Mutating a minibinder against a phage head-tail joining domain protein

The target was a bacterial protein containing a phage head-tail joining domain. Its site consisted of a largely hydrophobic N-terminal helix and the strands and loops beside it.

Target sequence: MPDLLQTGSDWLADQLKTHASRQVVYRRGALQVAVQATVGRTLLKLDDGYGGVRMEWTDRDFLIQAADLVLGSTPTLPERGDLIRETQGAKTFVYEVMAPGKEPPWRWSDVFRKVLRIHTKQVGIE

Starting minibinder, 90 residues: SNYSSSNMSKAEFRRLVVRLDSALARRELFQSIALSVSKKDLRFFIAFIREVLKRMDELGMNGKYYKRAKKRMRRAIKYLKKVLAIKEAQ

All structures and binding outcomes described here were predicted by computer, and none was measured.

The binder initially met the target helix with three helices of its own. Each mutant was built on the running best, at first the starting design, and compared with it. Position numbers always refer to the binder.

The first mutant combined R to N at position 26 with L to M at position 29. Loop residue R26 had hydrogen-bonded to the backbone of target V39, while L29, in helix 2, lay against target L16, H19 and A20. Predicted binding hardly changed, and the pair was dropped. N26 had no stable partner and M29 kept only target L16, suggesting that the lost contacts were dispensable.

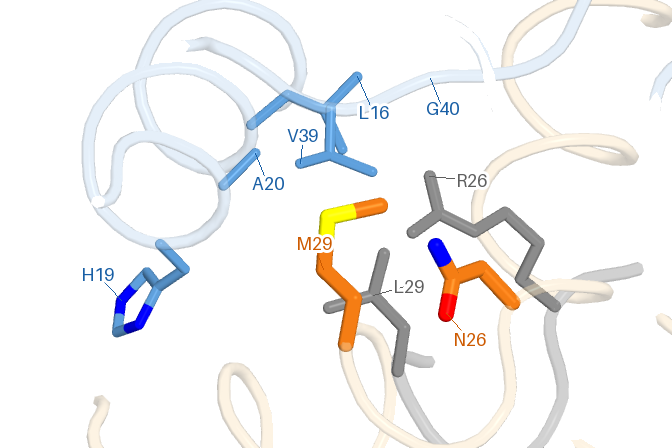
R to N at position 26 and L to M at position 29 near target L16, H19, A20, V39 and G40, with old side chains gray, new ones orange and target residues blue. Here and below, any dashes link polar atoms that lie close in one sampled model; some don't hold up in repeat predictions, and the text doesn't count them.

L to M at position 29 was then tried alone, at the same target patch. This too left predicted binding about level and was not kept. Methionine again touched only target L16, so a flexible hydrophobic side chain seemed an adequate substitute.

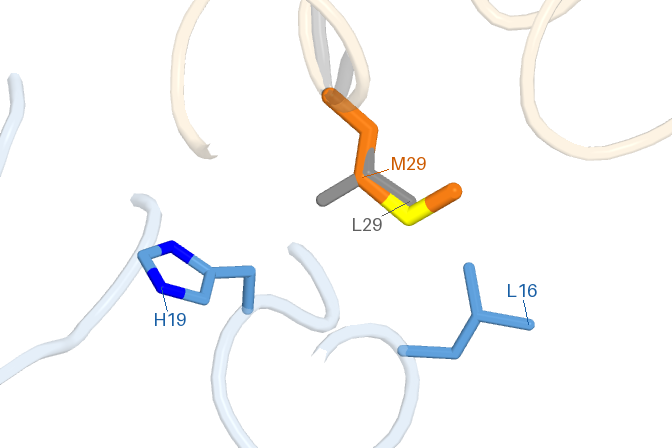
L to M at position 29, with target L16 and H19.

In helix 1, E to Y at position 12 replaced a glutamate resting on target V111. The mutant was predicted to bind much as before and was set aside. Tyrosine found no lasting contact, implying that the glutamate's packing contributed little.

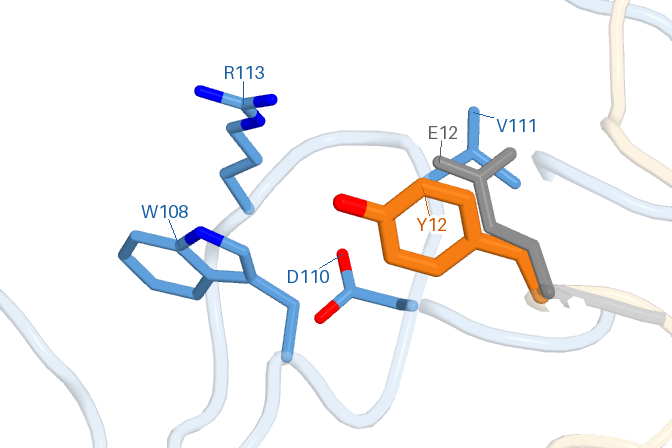
E to Y at position 12, with target W108, D110, V111 and R113.

L to D at position 29 put a charge where leucine had met target L16, H19 and A20. This was predicted to weaken binding greatly and was rejected. The complex could not be modelled reliably, but the cost of burying a carboxylate against a mostly nonpolar patch is a likely cause.

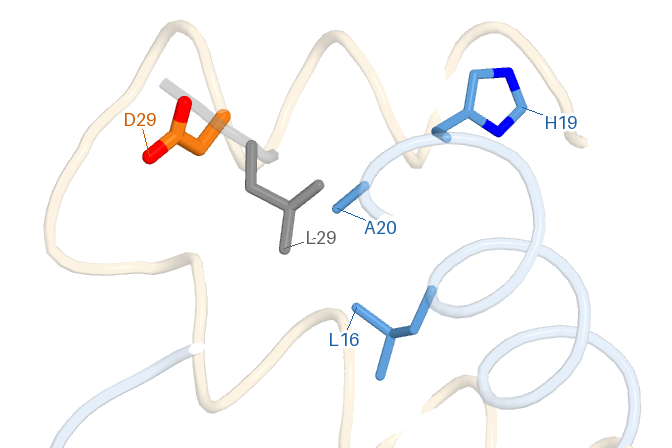
L to D at position 29, overlaid on the earlier pose with target L16, H19 and A20.

E to F at position 12 again exchanged the glutamate beside target V111 for a ring. Predicted binding was similar, and the running best stood. Phenylalanine merely grazed target Q6 and S9, apparently finding no pocket to fill.

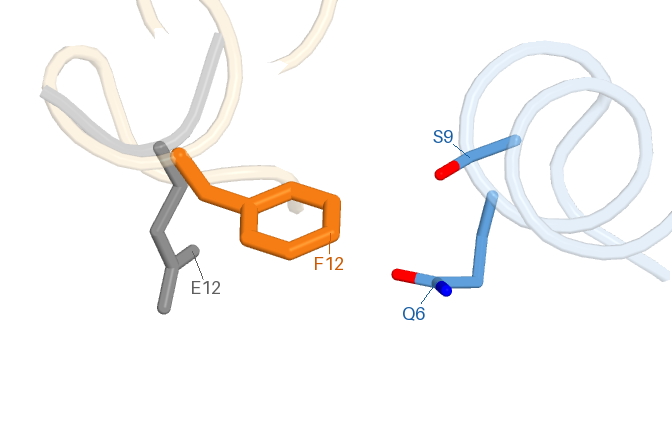
E to F at position 12, with target Q6 and S9.

Next, R to E at position 26 accompanied F to N at position 48. R26 had bonded to the target V39 backbone, and F48, in helix 3, had covered target L5 and G8. The result was a poorer predicted binder and was discarded. Its placement was uncertain. Losing a ring over the surface left open by glycine could explain the decline, though neither mutation was tested alone.

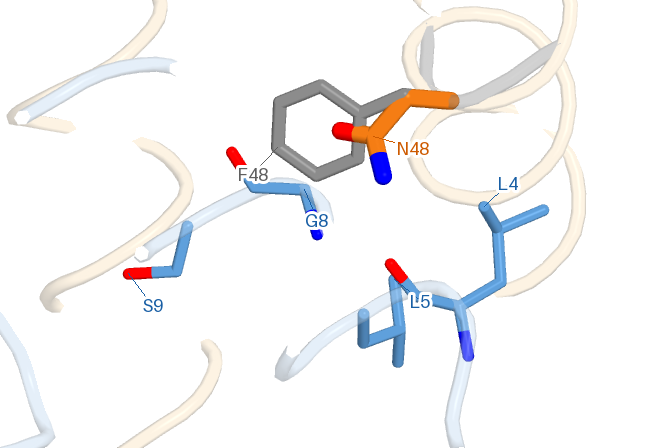
F to N at position 48, overlaid on the earlier pose with target L4, L5, G8 and S9.

F to W at position 44 enlarged a helix 3 ring nestled among target L4, T7, G8 and W11. The mutation was predicted to weaken binding, so phenylalanine stayed. No dependable arrangement emerged; perhaps the space was too tight for an indole.

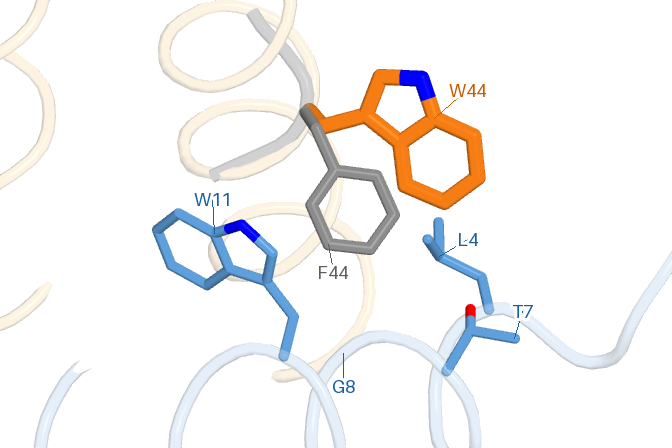
F to W at position 44, overlaid on the earlier pose with target L4, T7, G8 and W11.

I to A at position 33 shortened a helix 2 side chain lying against target Q15 and H19. This gave a poorer predicted binder, which was dropped. Its contacts could not be assigned with confidence, but alanine probably left that stretch of helix underpacked.

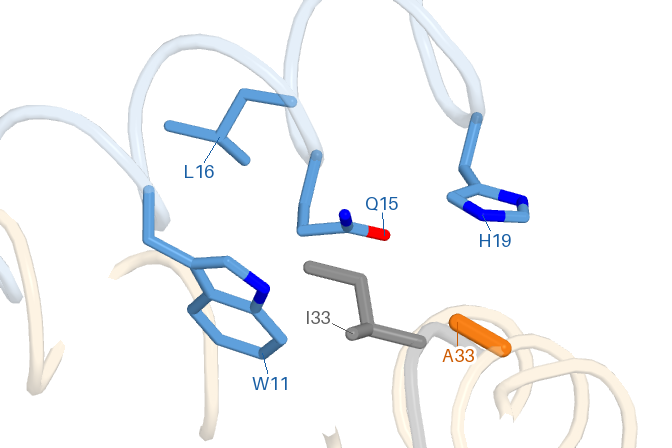
I to A at position 33, with target W11, Q15, L16 and H19.

S to G at position 22 altered a helix 1 residue with no regular target partner. Predicted binding held steady, and serine was retained. Glycine made no stable contact either, consistent with a position outside the interface.

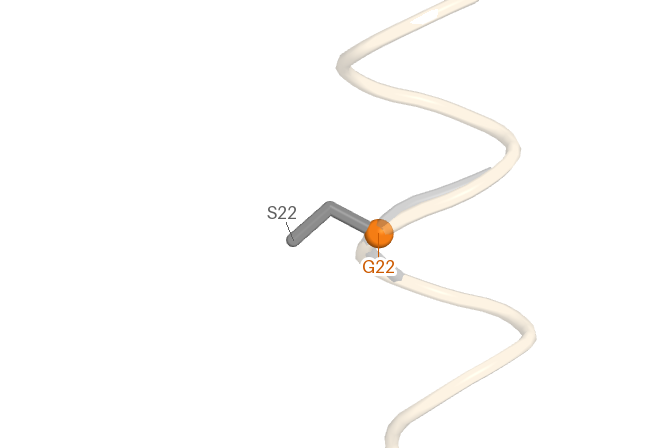
S to G at position 22, with no target residue close enough to show.

R to K at position 26 kept the charge of the residue bonded to the target V39 backbone. The mutant was a comparable predicted binder and was not adopted. Lysine lost that bond, but the binder shifted, its E28 pairing with target S109 and R117 and its S32 with the V39 backbone. These gains may have offset the loss.

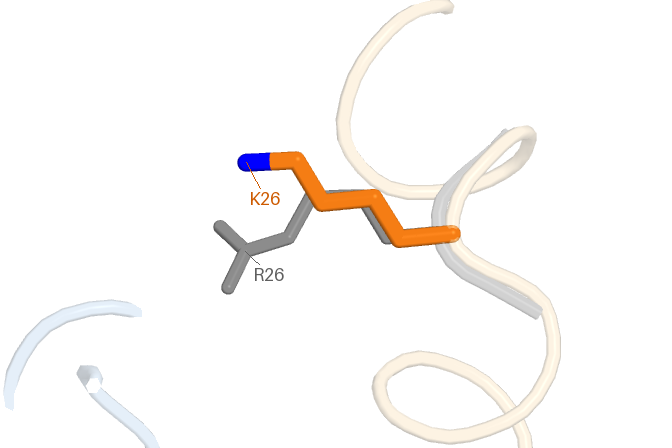
R to K at position 26, with no target residue close enough to show.

V to H at position 37, in a loop, came with A to F at position 47, in helix 3. Valine had brushed target W11 and Q15, and alanine target L4. Together the mutations were predicted to weaken binding, and neither was kept. H37 met target W11 and hydrogen-bonded to Q15, and F47 reached target L4. However, the binder moved, and positions 16, 23 and 29 lost hydrophobic contacts, which possibly outweighed the additions.

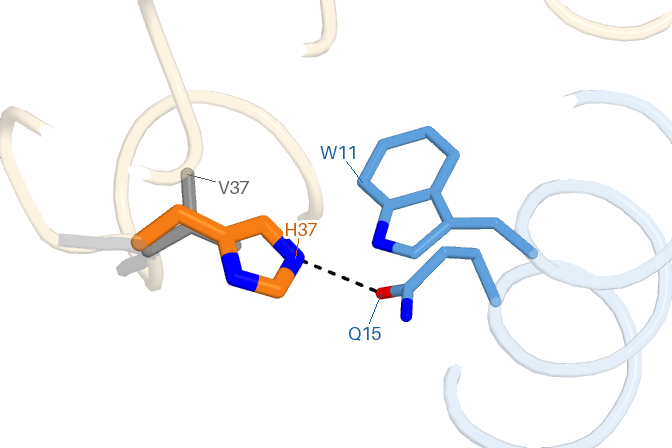
V to H at position 37, with target W11 and Q15.

R to F at position 19 replaced a helix 1 arginine that hydrogen-bonded to the side chain and backbone of target S9. This mutant was a far better predicted binder and became the running best. The binder resettled with the ring against target L12, A13, L16 and D110, and its R15 against target V111. Covering this largely nonpolar patch was probably worth more than hydrogen bonds for which water could compete.

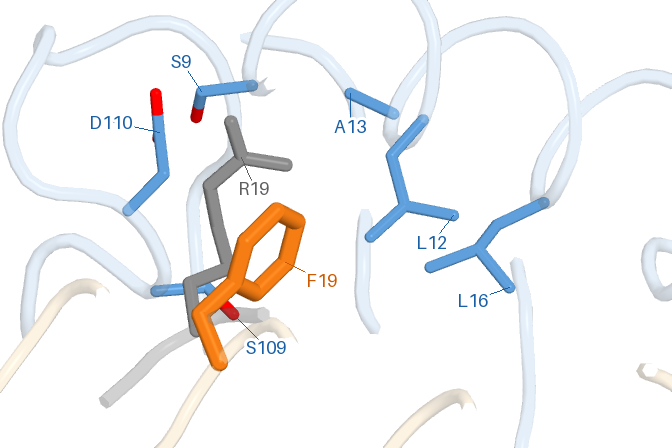
R to F at position 19, with target S9, L12, A13, L16, S109 and D110.

S to N at position 32 changed a helix 2 residue that skimmed target H19. No real difference in binding was predicted, so serine remained. Asparagine made the same glancing contact, apparently adding nothing.

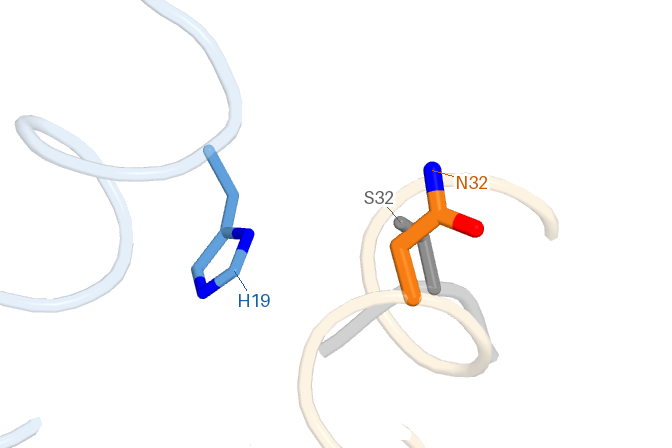
S to N at position 32, with target H19.

V to Y at position 18 enlarged a helix 1 residue lacking any persistent target contact. The mutant roughly matched the running best in predicted binding and was left behind. Tyrosine also stayed unengaged, presumably lying outside the binding face.

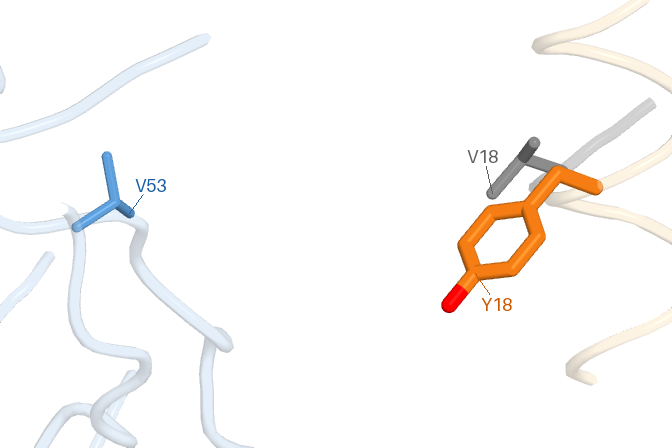
V to Y at position 18, with target V53.

A to M at position 47 lengthened the side chain that just reached target L4. The mutation was predicted to strengthen binding and joined F19 in the running best. Methionine settled against L4, while binder Y3 gained contacts with target P2, L4 and T7. A flexible chain may fit here more easily than phenylalanine, although that ring was never tried alone.

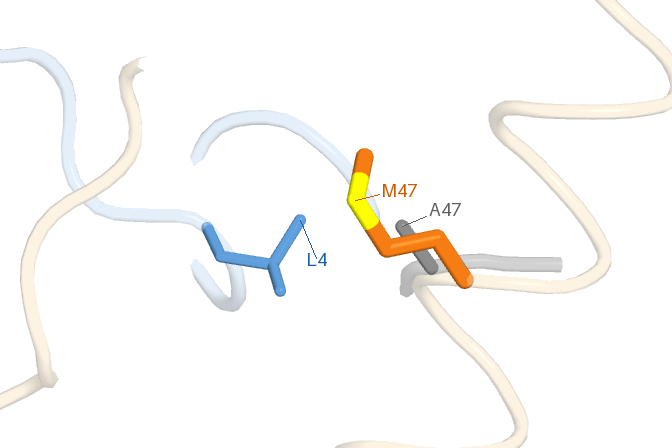
A to M at position 47, with target L4.

Another mutant paired E to K at position 12 with F to T at position 19. E12 had touched target V111, and F19 had spanned target S9, L12, A13, L16, S109 and D110. It was a poorer predicted binder and was discarded. K12 hydrogen-bonded to target Q6, while T19 scarcely reached target L12 and L16. Lost packing, the reversed charge or both could have been responsible.

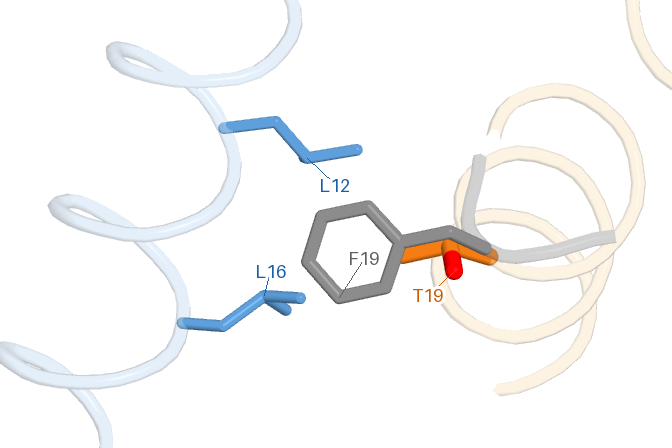
F to T at position 19, with target L12 and L16.

S to M at position 4 was combined with F to M at position 19. Loop residue S4 had hydrogen-bonded to the backbone of target P2 and L4, and F19 had covered the patch around target L12. Predicted binding was essentially unchanged, and the running best stood. M4 lay against target D3 and L4, while M19 retained only target S9. The contacts did not readily explain why so much lost packing was tolerated.

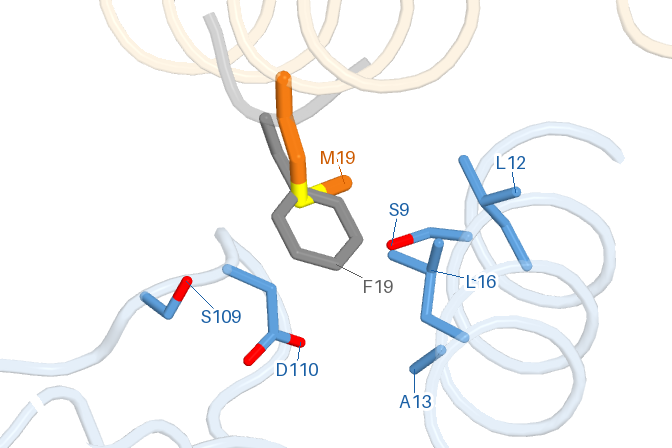
F to M at position 19, with target S9, L12, A13, L16, S109 and D110.

S to P at position 4 came with F to W at position 45. Serine had bonded to the target's N-terminal backbone, and F45, in helix 3, had leaned on target W11. The pair made a better predicted binder, and both mutations entered the running best. P4 nestled against target M1, P2 and D3, while W45 reached target L12 as well as W11. A stiffer loop or a broader ring may have helped, but their effects were not separated.

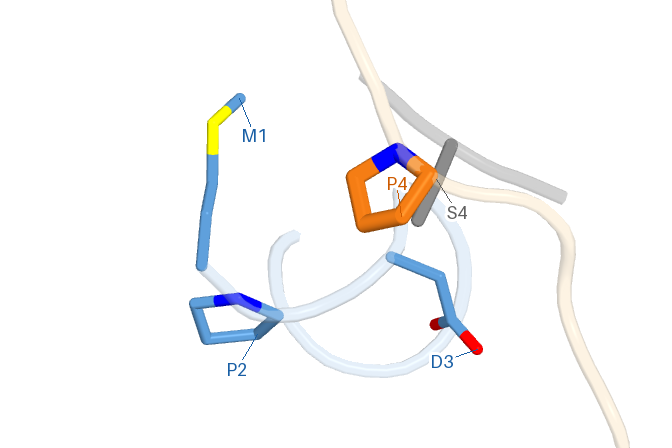
S to P at position 4, with target M1, P2 and D3.

E to K at position 12, now alone, reversed the charge beside target V111. It was predicted to weaken binding, and glutamate stayed. Lysine still touched V111, so packing offered no explanation. Since uncharged rings had been tolerated earlier, the positive charge may have been unfavorable, perhaps because target R113 lay nearby.

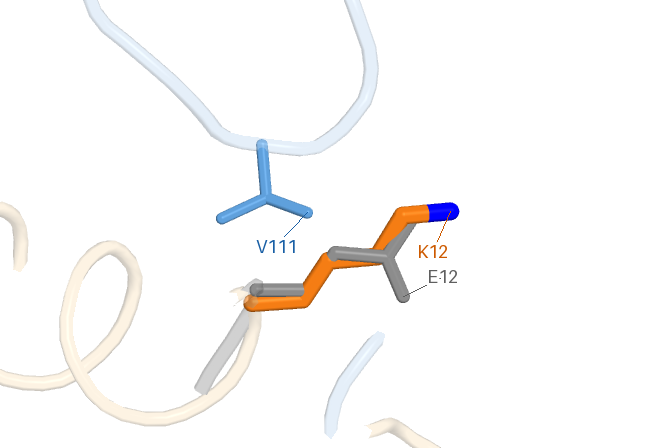
E to K at position 12, with target V111.

The best design overall carried S to P at position 4, R to F at position 19, F to W at position 45 and A to M at position 47. It was a far better predicted binder than the starting design, with a confidently modelled interface.

Final sequence: SNYPSSNMSKAEFRRLVVFLDSALARRELFQSIALSVSKKDLRFWIMFIREVLKRMDELGMNGKYYKRAKKRMRRAIKYLKKVLAIKEAQ

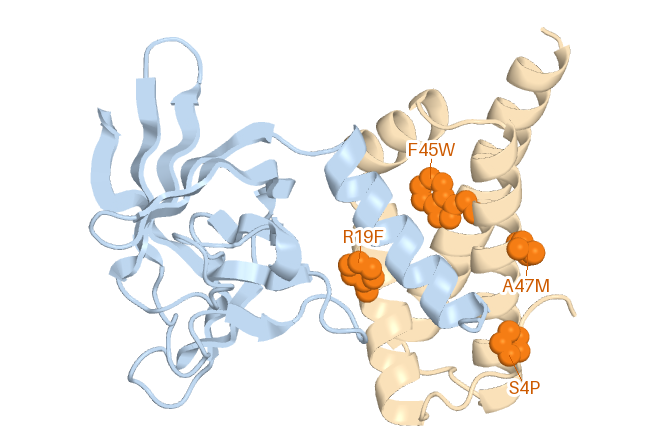
The final complex, with the target pale blue, the binder pale orange and the mutated side chains as orange spheres.

The predictions favored hydrophobic coverage of the target's N-terminal helix. The clearest gains came from phenylalanine at position 19, over target L12, A13 and L16, and methionine at position 47, against target L4. Proline at position 4 and tryptophan at position 45 were favored as a pair. The interface also appeared to rely on leucine or methionine at position 29, a side chain with isoleucine's bulk at position 33, and phenylalanine at position 44 and probably position 48.

The predictions disfavored aspartate at position 29, lysine at position 12, alanine at position 33 and tryptophan at position 44, as well as histidine at position 37 together with phenylalanine at position 47. Single mutations at positions 18, 22, 26 and 32 made little difference. Added contacts alone were not enough: predicted binding improved where nonpolar side chains suited the shape of the target surface.